# Shaping a nanobody against a DUF559 domain

Target, a DUF559 domain-containing protein from unclassified Planctomycetota: MIKLLEQYLGSINESIYNKKRPRAEGTELITSVIQTFAKENQFGFEREVFLGLTRKTNDYKGLIDIIIIKPDGTRYAIEIDSSNKKWSLEKLIHAHNIGYVPVWIRWHTKIKIEIPKHINLINLIKGK

Starting nanobody: EVQLVESGGGLVQAGGSLRLSCVASGITLEDKILAWYRQPPGNERDWVATIVLSVTAYADSVKGRFTVSRDNAKNTLYLQMNSLEPEDTATYYCWDFSGQIWGQGTLVTVSS

Structure prediction before any mutation:
């Protein structure tokens, strides 16, 4: 699943590296590619899903950006970030602990925080 | 058999407009990752525009002048090209990511 999703996200590499693009437009494009990926592979697709984690500092419900569900019942929890959001990693660690395969999609800015070993990284940040 | 067929190219004066069409057969274009590319004479194929669902993206060189769209009822991808410049002279191709399929291309020549 993750390698094929990374290939799909590769289709928009030139689109998301455009420096004039507002960050919200880039996230919308990535989300649309994931939705297309799910539909073409007959995977379940859900957005903004609460998996039971509330943020301690403000009691805000932690919503996972995207859930993918394979026909075999395997569930993926996906967070899309243009910056180093530790809260996204906390949500993904929680998702992993309750049986989801955690996926972090990073784009735009460099990764400057430690990534837990169980979190699968899709790195769309332009390297060279 | 899956085919993409581009049309609408031709000779146009600088400042003019053209609308390119890409008609698909053998596949449904709805919910596909679709793009326009162009190949200037003697050069490599360059990315022009992408459409995924309702979301669009453009190369800097065409942003504000070109518009990509899809008509699902007609199974057709469009590229509306306005304010054409001689540098837009190229063979234009539509592309379907999941099928890895290119059309045969349509030539656009922009005269000064």
């Amino acid at each position: 699943m993750i390698k094929l999703l990374e290939q799909y996200l590769g289709s928009i590499n030139e689109s998301i590296y455009n420096k004039k693009r507002p960050r919200a437009e880039g996230t919308e494009l990535i989300t649309s590619v994931i939705q297309t990926f799910a539909k073409e592979n007959q995977f379940g697709f859900e957005r903004e899903v609460f998996l039971g984690l509330t943020r301690k500092t403000n009691d805000y419900k932690g919503l996972i950006d995207i859930i993918i569900i394979k026909p075999d019942g395997t569930r993926y929890a996906i967070e899309i970030d243009s910056s180093n959001k530790k809260w996204s990693l906390e949500k993904l660690i929680h998702a992993h602990n309750i049986g989801y395969v955690p996926v972090w999609i990073r784009w735009h800015t460099k990764i400057k925080i430690e990534i837990p070993k169980h979190i699968n990284l899709i790195n769309l940040i332009k390297g060279k | 058999e899956v085919q993409l067929v581009e049309s609408g190219g031709g000779l146009v004066q600088a400042g003019g407009s053209l609308r390119l069409s890409c008609v698909a057969s053998g596949i449904t274009l709805e919910d596909k990752i679709l793009a326009w590319y162009r190949q200037p004479p003697g050069n490599e194929r360059d990315w022009v525009a992408t459409i995924v669902l309702s979301v669009t993206a453009y190369a800097d060189s065409v942003k504000g002048r070109f518009t990509v769209s899809r008509d699902n009822a007609k199974n057709t991808l469009y590229l509306q090209m306005n304010s054409l410049e001689p540098e837009d002279t190229a063979t234009y191709y539509c592309w379907d990511f999941s099928g890895q399929i290119w059309g045969q291309g349509t030539l656009v020549t922009v005269s000064s």

The site is mostly helical, spanning target residues Q7 to S15 and E28 to E40, with N18 and R21 in a loop. The nanobody's CDR1 and CDR2 mainly face the second stretch, while CDR3 reaches both. Numbering is sequential along each chain, not by an antibody scheme.

All structures and binding effects here are predicted by computation, not measured in a laboratory. Each step mutates the nanobody and is compared with the parent, the best design so far.

## CDR2 and the CDR3 aromatic

Step 1, T50D in CDR2, is predicted to be strongly deleterious. The threonine only grazes target I12 and S15, and with aspartate the complex cannot be modelled confidently. A charge beside hydrophobic I12 may be costly to shield from water.

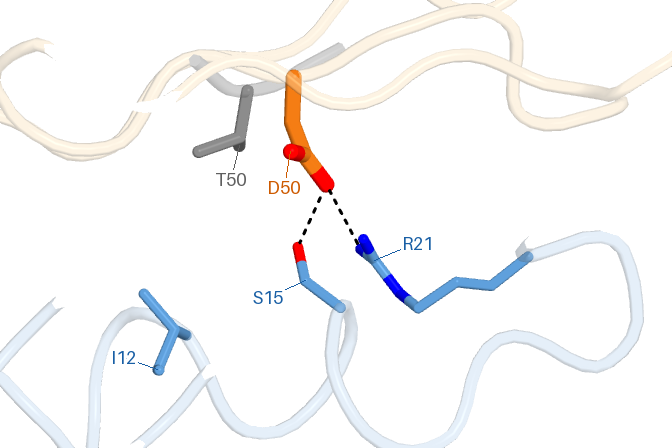
T50D near target I12, S15 and R21, with the old side chain gray, the new one orange and target residues blue. Each close-up shows one of several predicted models, with close polar atoms joined by dashes; the text counts only contacts that most of the models share.

In step 2, F97L in CDR3 is predicted to be deleterious. Phenylalanine lies against target Q7, Y8 and S11, whereas leucine misses Q7. New contacts from nanobody W47 to target S15 and from nanobody S98 to target Y8 do not compensate, suggesting that the flat ring fits this surface better.

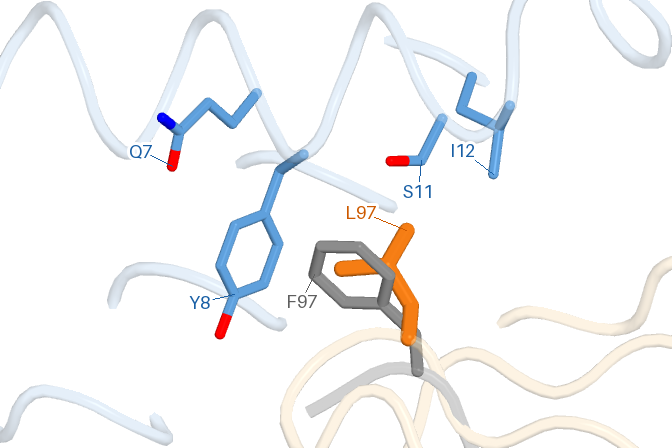
F97L with target Q7, Y8, S11 and I12.

Step 3 makes L53R in CDR2, which is predicted to be beneficial. Arginine keeps leucine's packing against target S32 and Q35 and adds a hydrogen bond to Q35. Nanobody D31 also gains a backbone hydrogen bond to target T36. A long chain with a polar tip plausibly suits this polar patch, and the mutant becomes the parent.

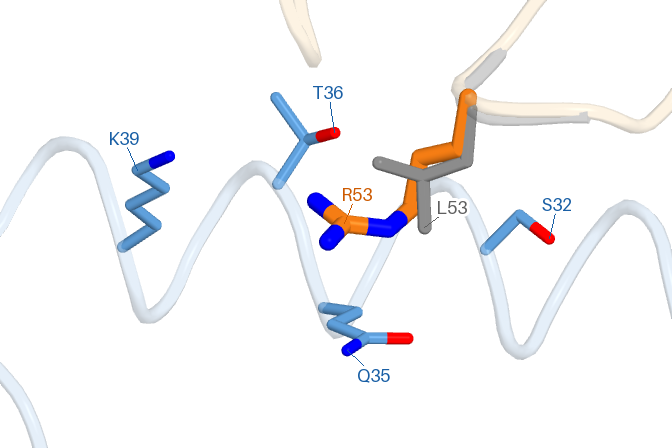
L53R with target S32, Q35, T36 and K39.

For step 4, T56K in CDR2, the predicted effect is beneficial. Threonine brushes target R21, lysine has no lasting target contact, and nanobody R53 loses its hydrogen bond to Q35. The contacts do not explain the gain. The parent now carries L53R/T56K.

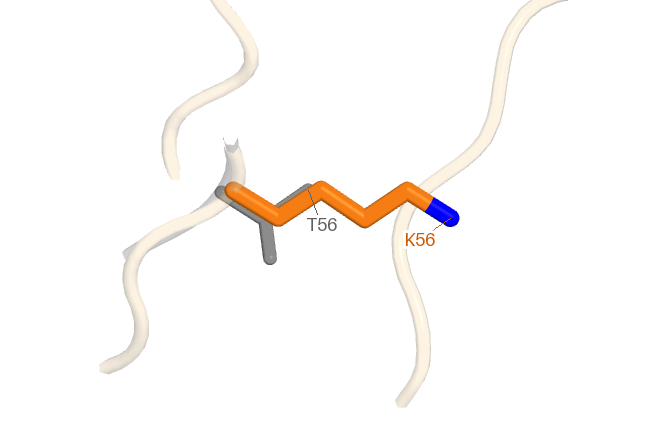
T56K, with no target residue close enough to draw.

Step 5 pairs CDR2 and CDR3 mutations, V55M/F97W, and is predicted to be strongly deleterious. In the parent, V55 rests against target E28, L29 and S32, and F97 covers Q7, Y8 and S11. The mutant has no reliable modelled position on the target. Both replacements are larger, but neither can be blamed separately.

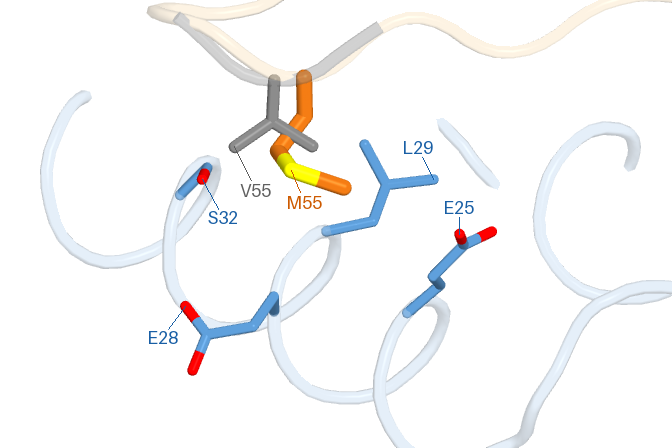
V55M with target E25, E28, L29 and S32.

V55I/F97I, in step 6, is predicted to be highly deleterious and also yields no trustworthy complex. Both sites stay hydrophobic, so hydrophobicity alone appears insufficient and shape probably matters.

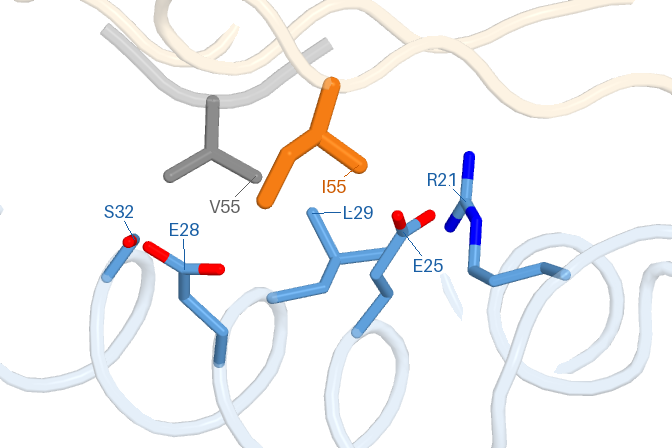
V55I with target R21, E25, E28, L29 and S32.

Step 7 is the reversion R53L, predicted to be deleterious. Leucine still meets target S32 and Q35, but the backbone hydrogen bond between nanobody D31 and target T36 disappears. That bond arrived with arginine in step 3, so R53 may help seat CDR1.

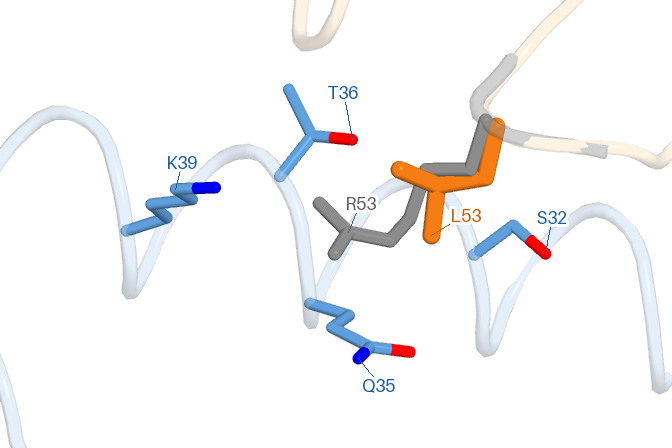
R53L with target S32, Q35, T36 and K39.

In step 8, R53S/F97L is predicted to be strongly deleterious, and the nanobody cannot be placed with confidence. F97L was already unfavorable in an earlier parent. Serine may compound this by falling short of target S32 and Q35, although it is not tested alone.

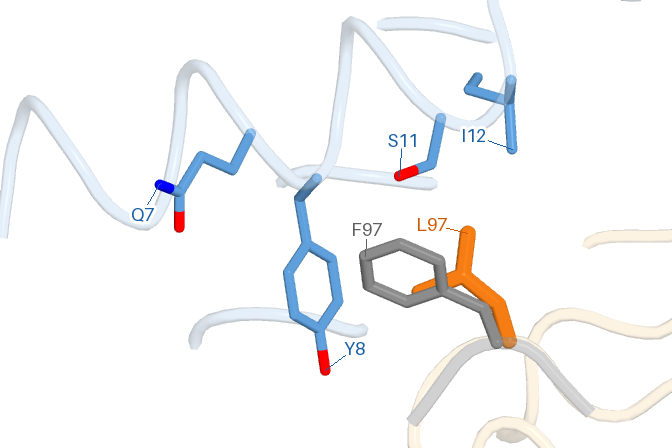
F97L with target Q7, Y8, S11 and I12.

## Side-chain shape in CDR2

Step 9, V55A, is predicted to be neutral, and the parent stands. Alanine keeps contact with target E28 and L29 but gives up S32, while nanobody R53 regains its hydrogen bond to Q35. Valine's extra methyl groups seem dispensable.

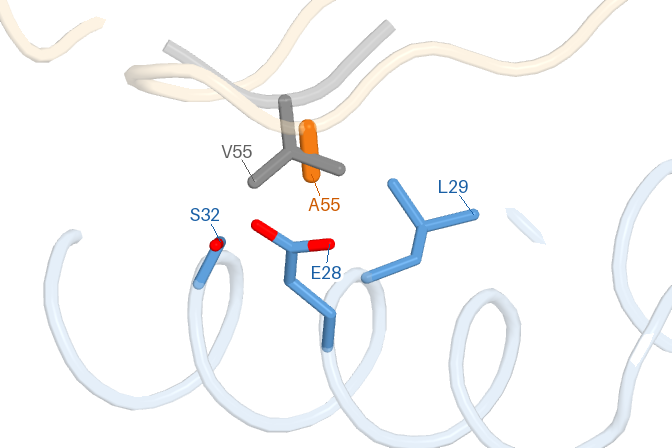
V55A with target E28, L29 and S32.

The prediction for V55I in step 10 is deleterious. Like alanine, isoleucine touches target E28 and L29, loses S32 and restores the bond from nanobody R53 to Q35. These contacts cannot explain the different outcomes, though the added bulk may fit poorly against the helix.

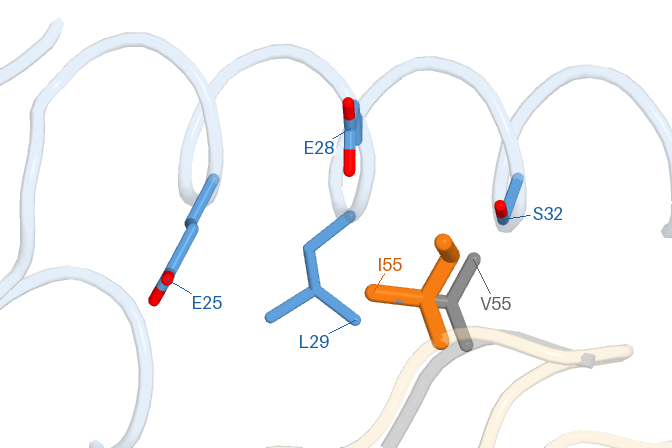
V55I with target E25, E28, L29 and S32.

Step 11 tests R53K, which is predicted to be strongly deleterious. Lysine keeps the positive charge and the contact with target Q35 but loses S32. Charge alone therefore seems inadequate, and arginine's broad guanidinium group may cover the helix better.

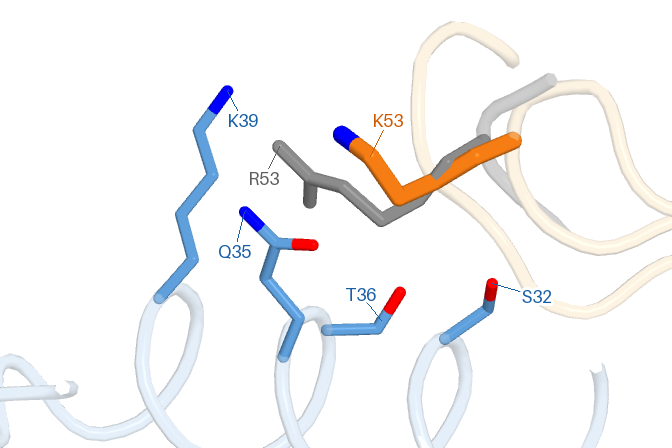
R53K with target S32, Q35, T36 and K39.

## Around target Y8, S11 and E40

In step 12, the CDR3 mutation W95L is predicted to be highly deleterious. Tryptophan rests against target S11, while leucine makes no persistent contact. Nanobody D31 also loses its backbone bond to target T36, and nanobody V55 and F97 lose target S32 and Q7, respectively. Such scattered losses suggest that the large ring supports the whole binding geometry.

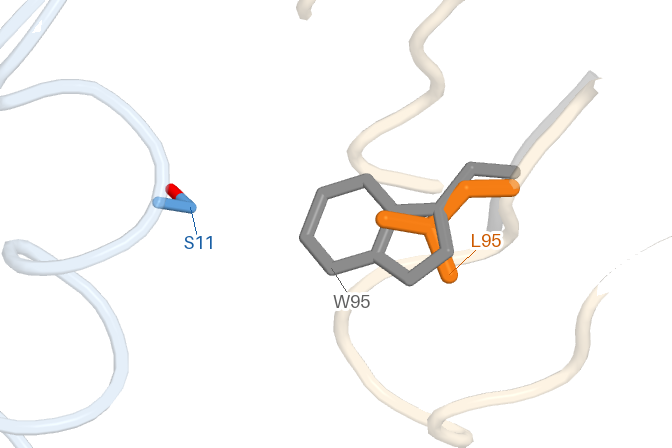
W95L with target S11.

Step 13, K32S in CDR1, is predicted to be strongly deleterious. Lysine forms a salt bridge with target E40, whereas the short, uncharged serine only skims T36 and E40. Nanobody I33 loses target Y8 as well. A new hydrogen bond from nanobody T50 to target S15 apparently cannot replace these interactions.

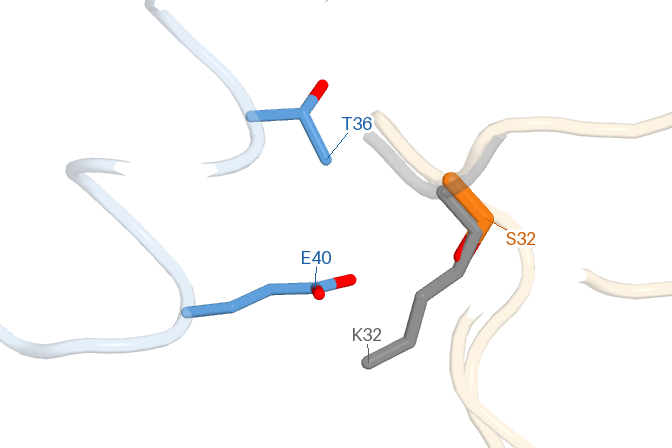
K32S with target T36 and E40.

A strongly deleterious effect is predicted for step 14, S98V in CDR3. Serine hydrogen-bonds to target E40, while valine, lacking a hydroxyl, leans against Y8. Nanobody Y58 gains a backbone bond to target N18, but nanobody D31 and W95 lose their links to target T36 and S11. The E40 carboxylate likely needs a polar partner here.

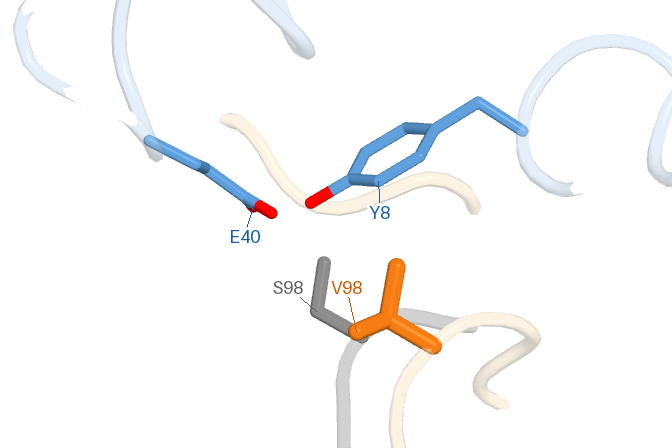
S98V with target Y8 and E40.

## Paired positions across the loops

Step 15, T50F/F97T, is predicted to be severely deleterious, with no dependable model of the complex. It adds a ring where threonine grazes target I12 and removes the ring covering Q7, Y8 and S11. Crowding, lost packing or both could be responsible.

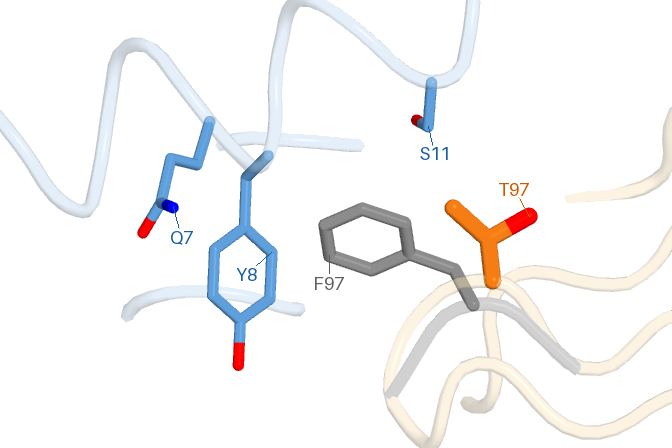
F97T, laid onto the earlier design's pose, with target Q7, Y8 and S11.

Step 16, V55A/Y58L in CDR2, is predicted to be beneficial. As in step 9, alanine holds target E28 and L29, gives up S32, and nanobody R53 bonds to Q35. Leucine, like the tyrosine it replaces, only brushes target R21. Since V55A alone is neutral, the gain points to Y58L or the pairing, although the contacts offer no mechanism. Both mutations enter the parent.

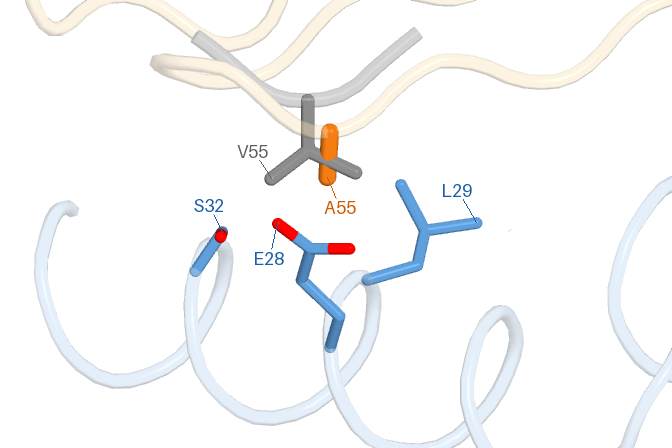
V55A with target E28, L29 and S32.

In step 17, T28I/S98T is predicted to be neutral and is not carried forward. Nanobody position 28, in CDR1, makes no sustained target contact with either residue. Threonine at 98 preserves the hydrogen bond to target E40 and also nestles against it. Threonine resembles valine in shape, so the contrast with step 14 supports a role for the hydroxyl.

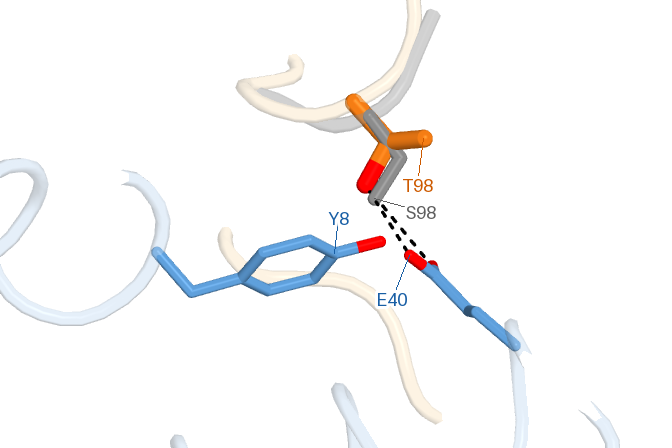
S98T with target Y8 and E40.

Step 18, D31E/F97W, is predicted to be strongly deleterious. Glutamate keeps the backbone bond to target T36 and the packing against K39, but loses the K39 salt bridge. Tryptophan meets target Q7, Y8 and S11 as phenylalanine does, yet nanobody I33 loses Y8. Either a misplaced carboxylate or an oversized ring could account for the decline.

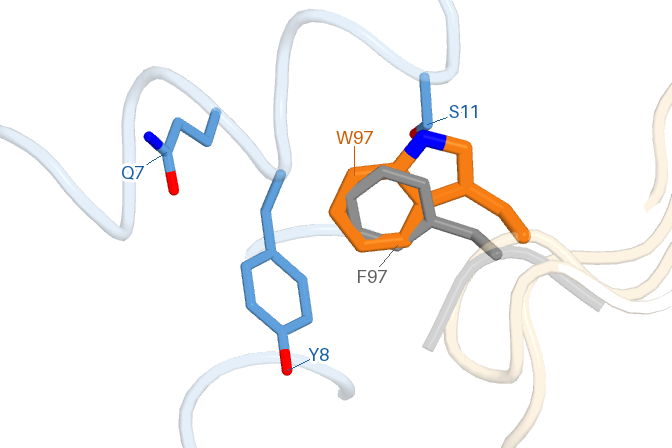
F97W with target Q7, Y8 and S11.

## What the target asks of a binder

The best design comes from step 16 and carries L53R/V55A/T56K/Y58L. It is predicted to be far better than the start, with a confidently modelled interface.

Final nanobody: EVQLVESGGGLVQAGGSLRLSCVASGITLEDKILAWYRQPPGNERDWVATIVRSAKALADSVKGRFTVSRDNAKNTLYLQMNSLEPEDTATYYCWDFSGQIWGQGTLVTVSS

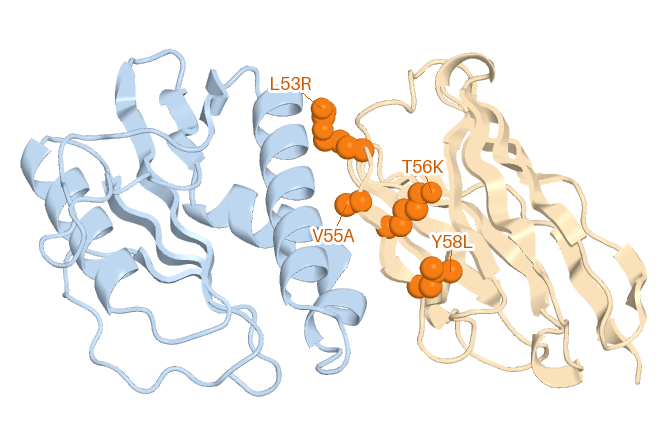
The final complex, with the target pale blue, the nanobody pale orange and side chains that differ from the start as orange spheres.

The predictions favor precise polar partners along the target's second helical stretch. These are nanobody K32 and a hydroxyl at 98 for target E40, nanobody D31 for target T36 and K39, and arginine at 53 for target S32 and Q35.

For packing, they favor phenylalanine at nanobody position 97 over target Q7, Y8 and S11, and alanine or valine at 55 against target E28 and L29. Tryptophan is preferred at 95, even though it has no stable target contact in the final model. Nanobody I33, W47, V52 and D60 also contact the target but are never varied. K56 and L58 accompany predicted gains that remain unexplained.

The predictions argue against aspartate at nanobody position 50, extra bulk at 55, leucine at 95 or 97, and removing the partners of target E40. Even conservative swaps such as R53K can be costly, which suggests that this surface demands shape as well as charge.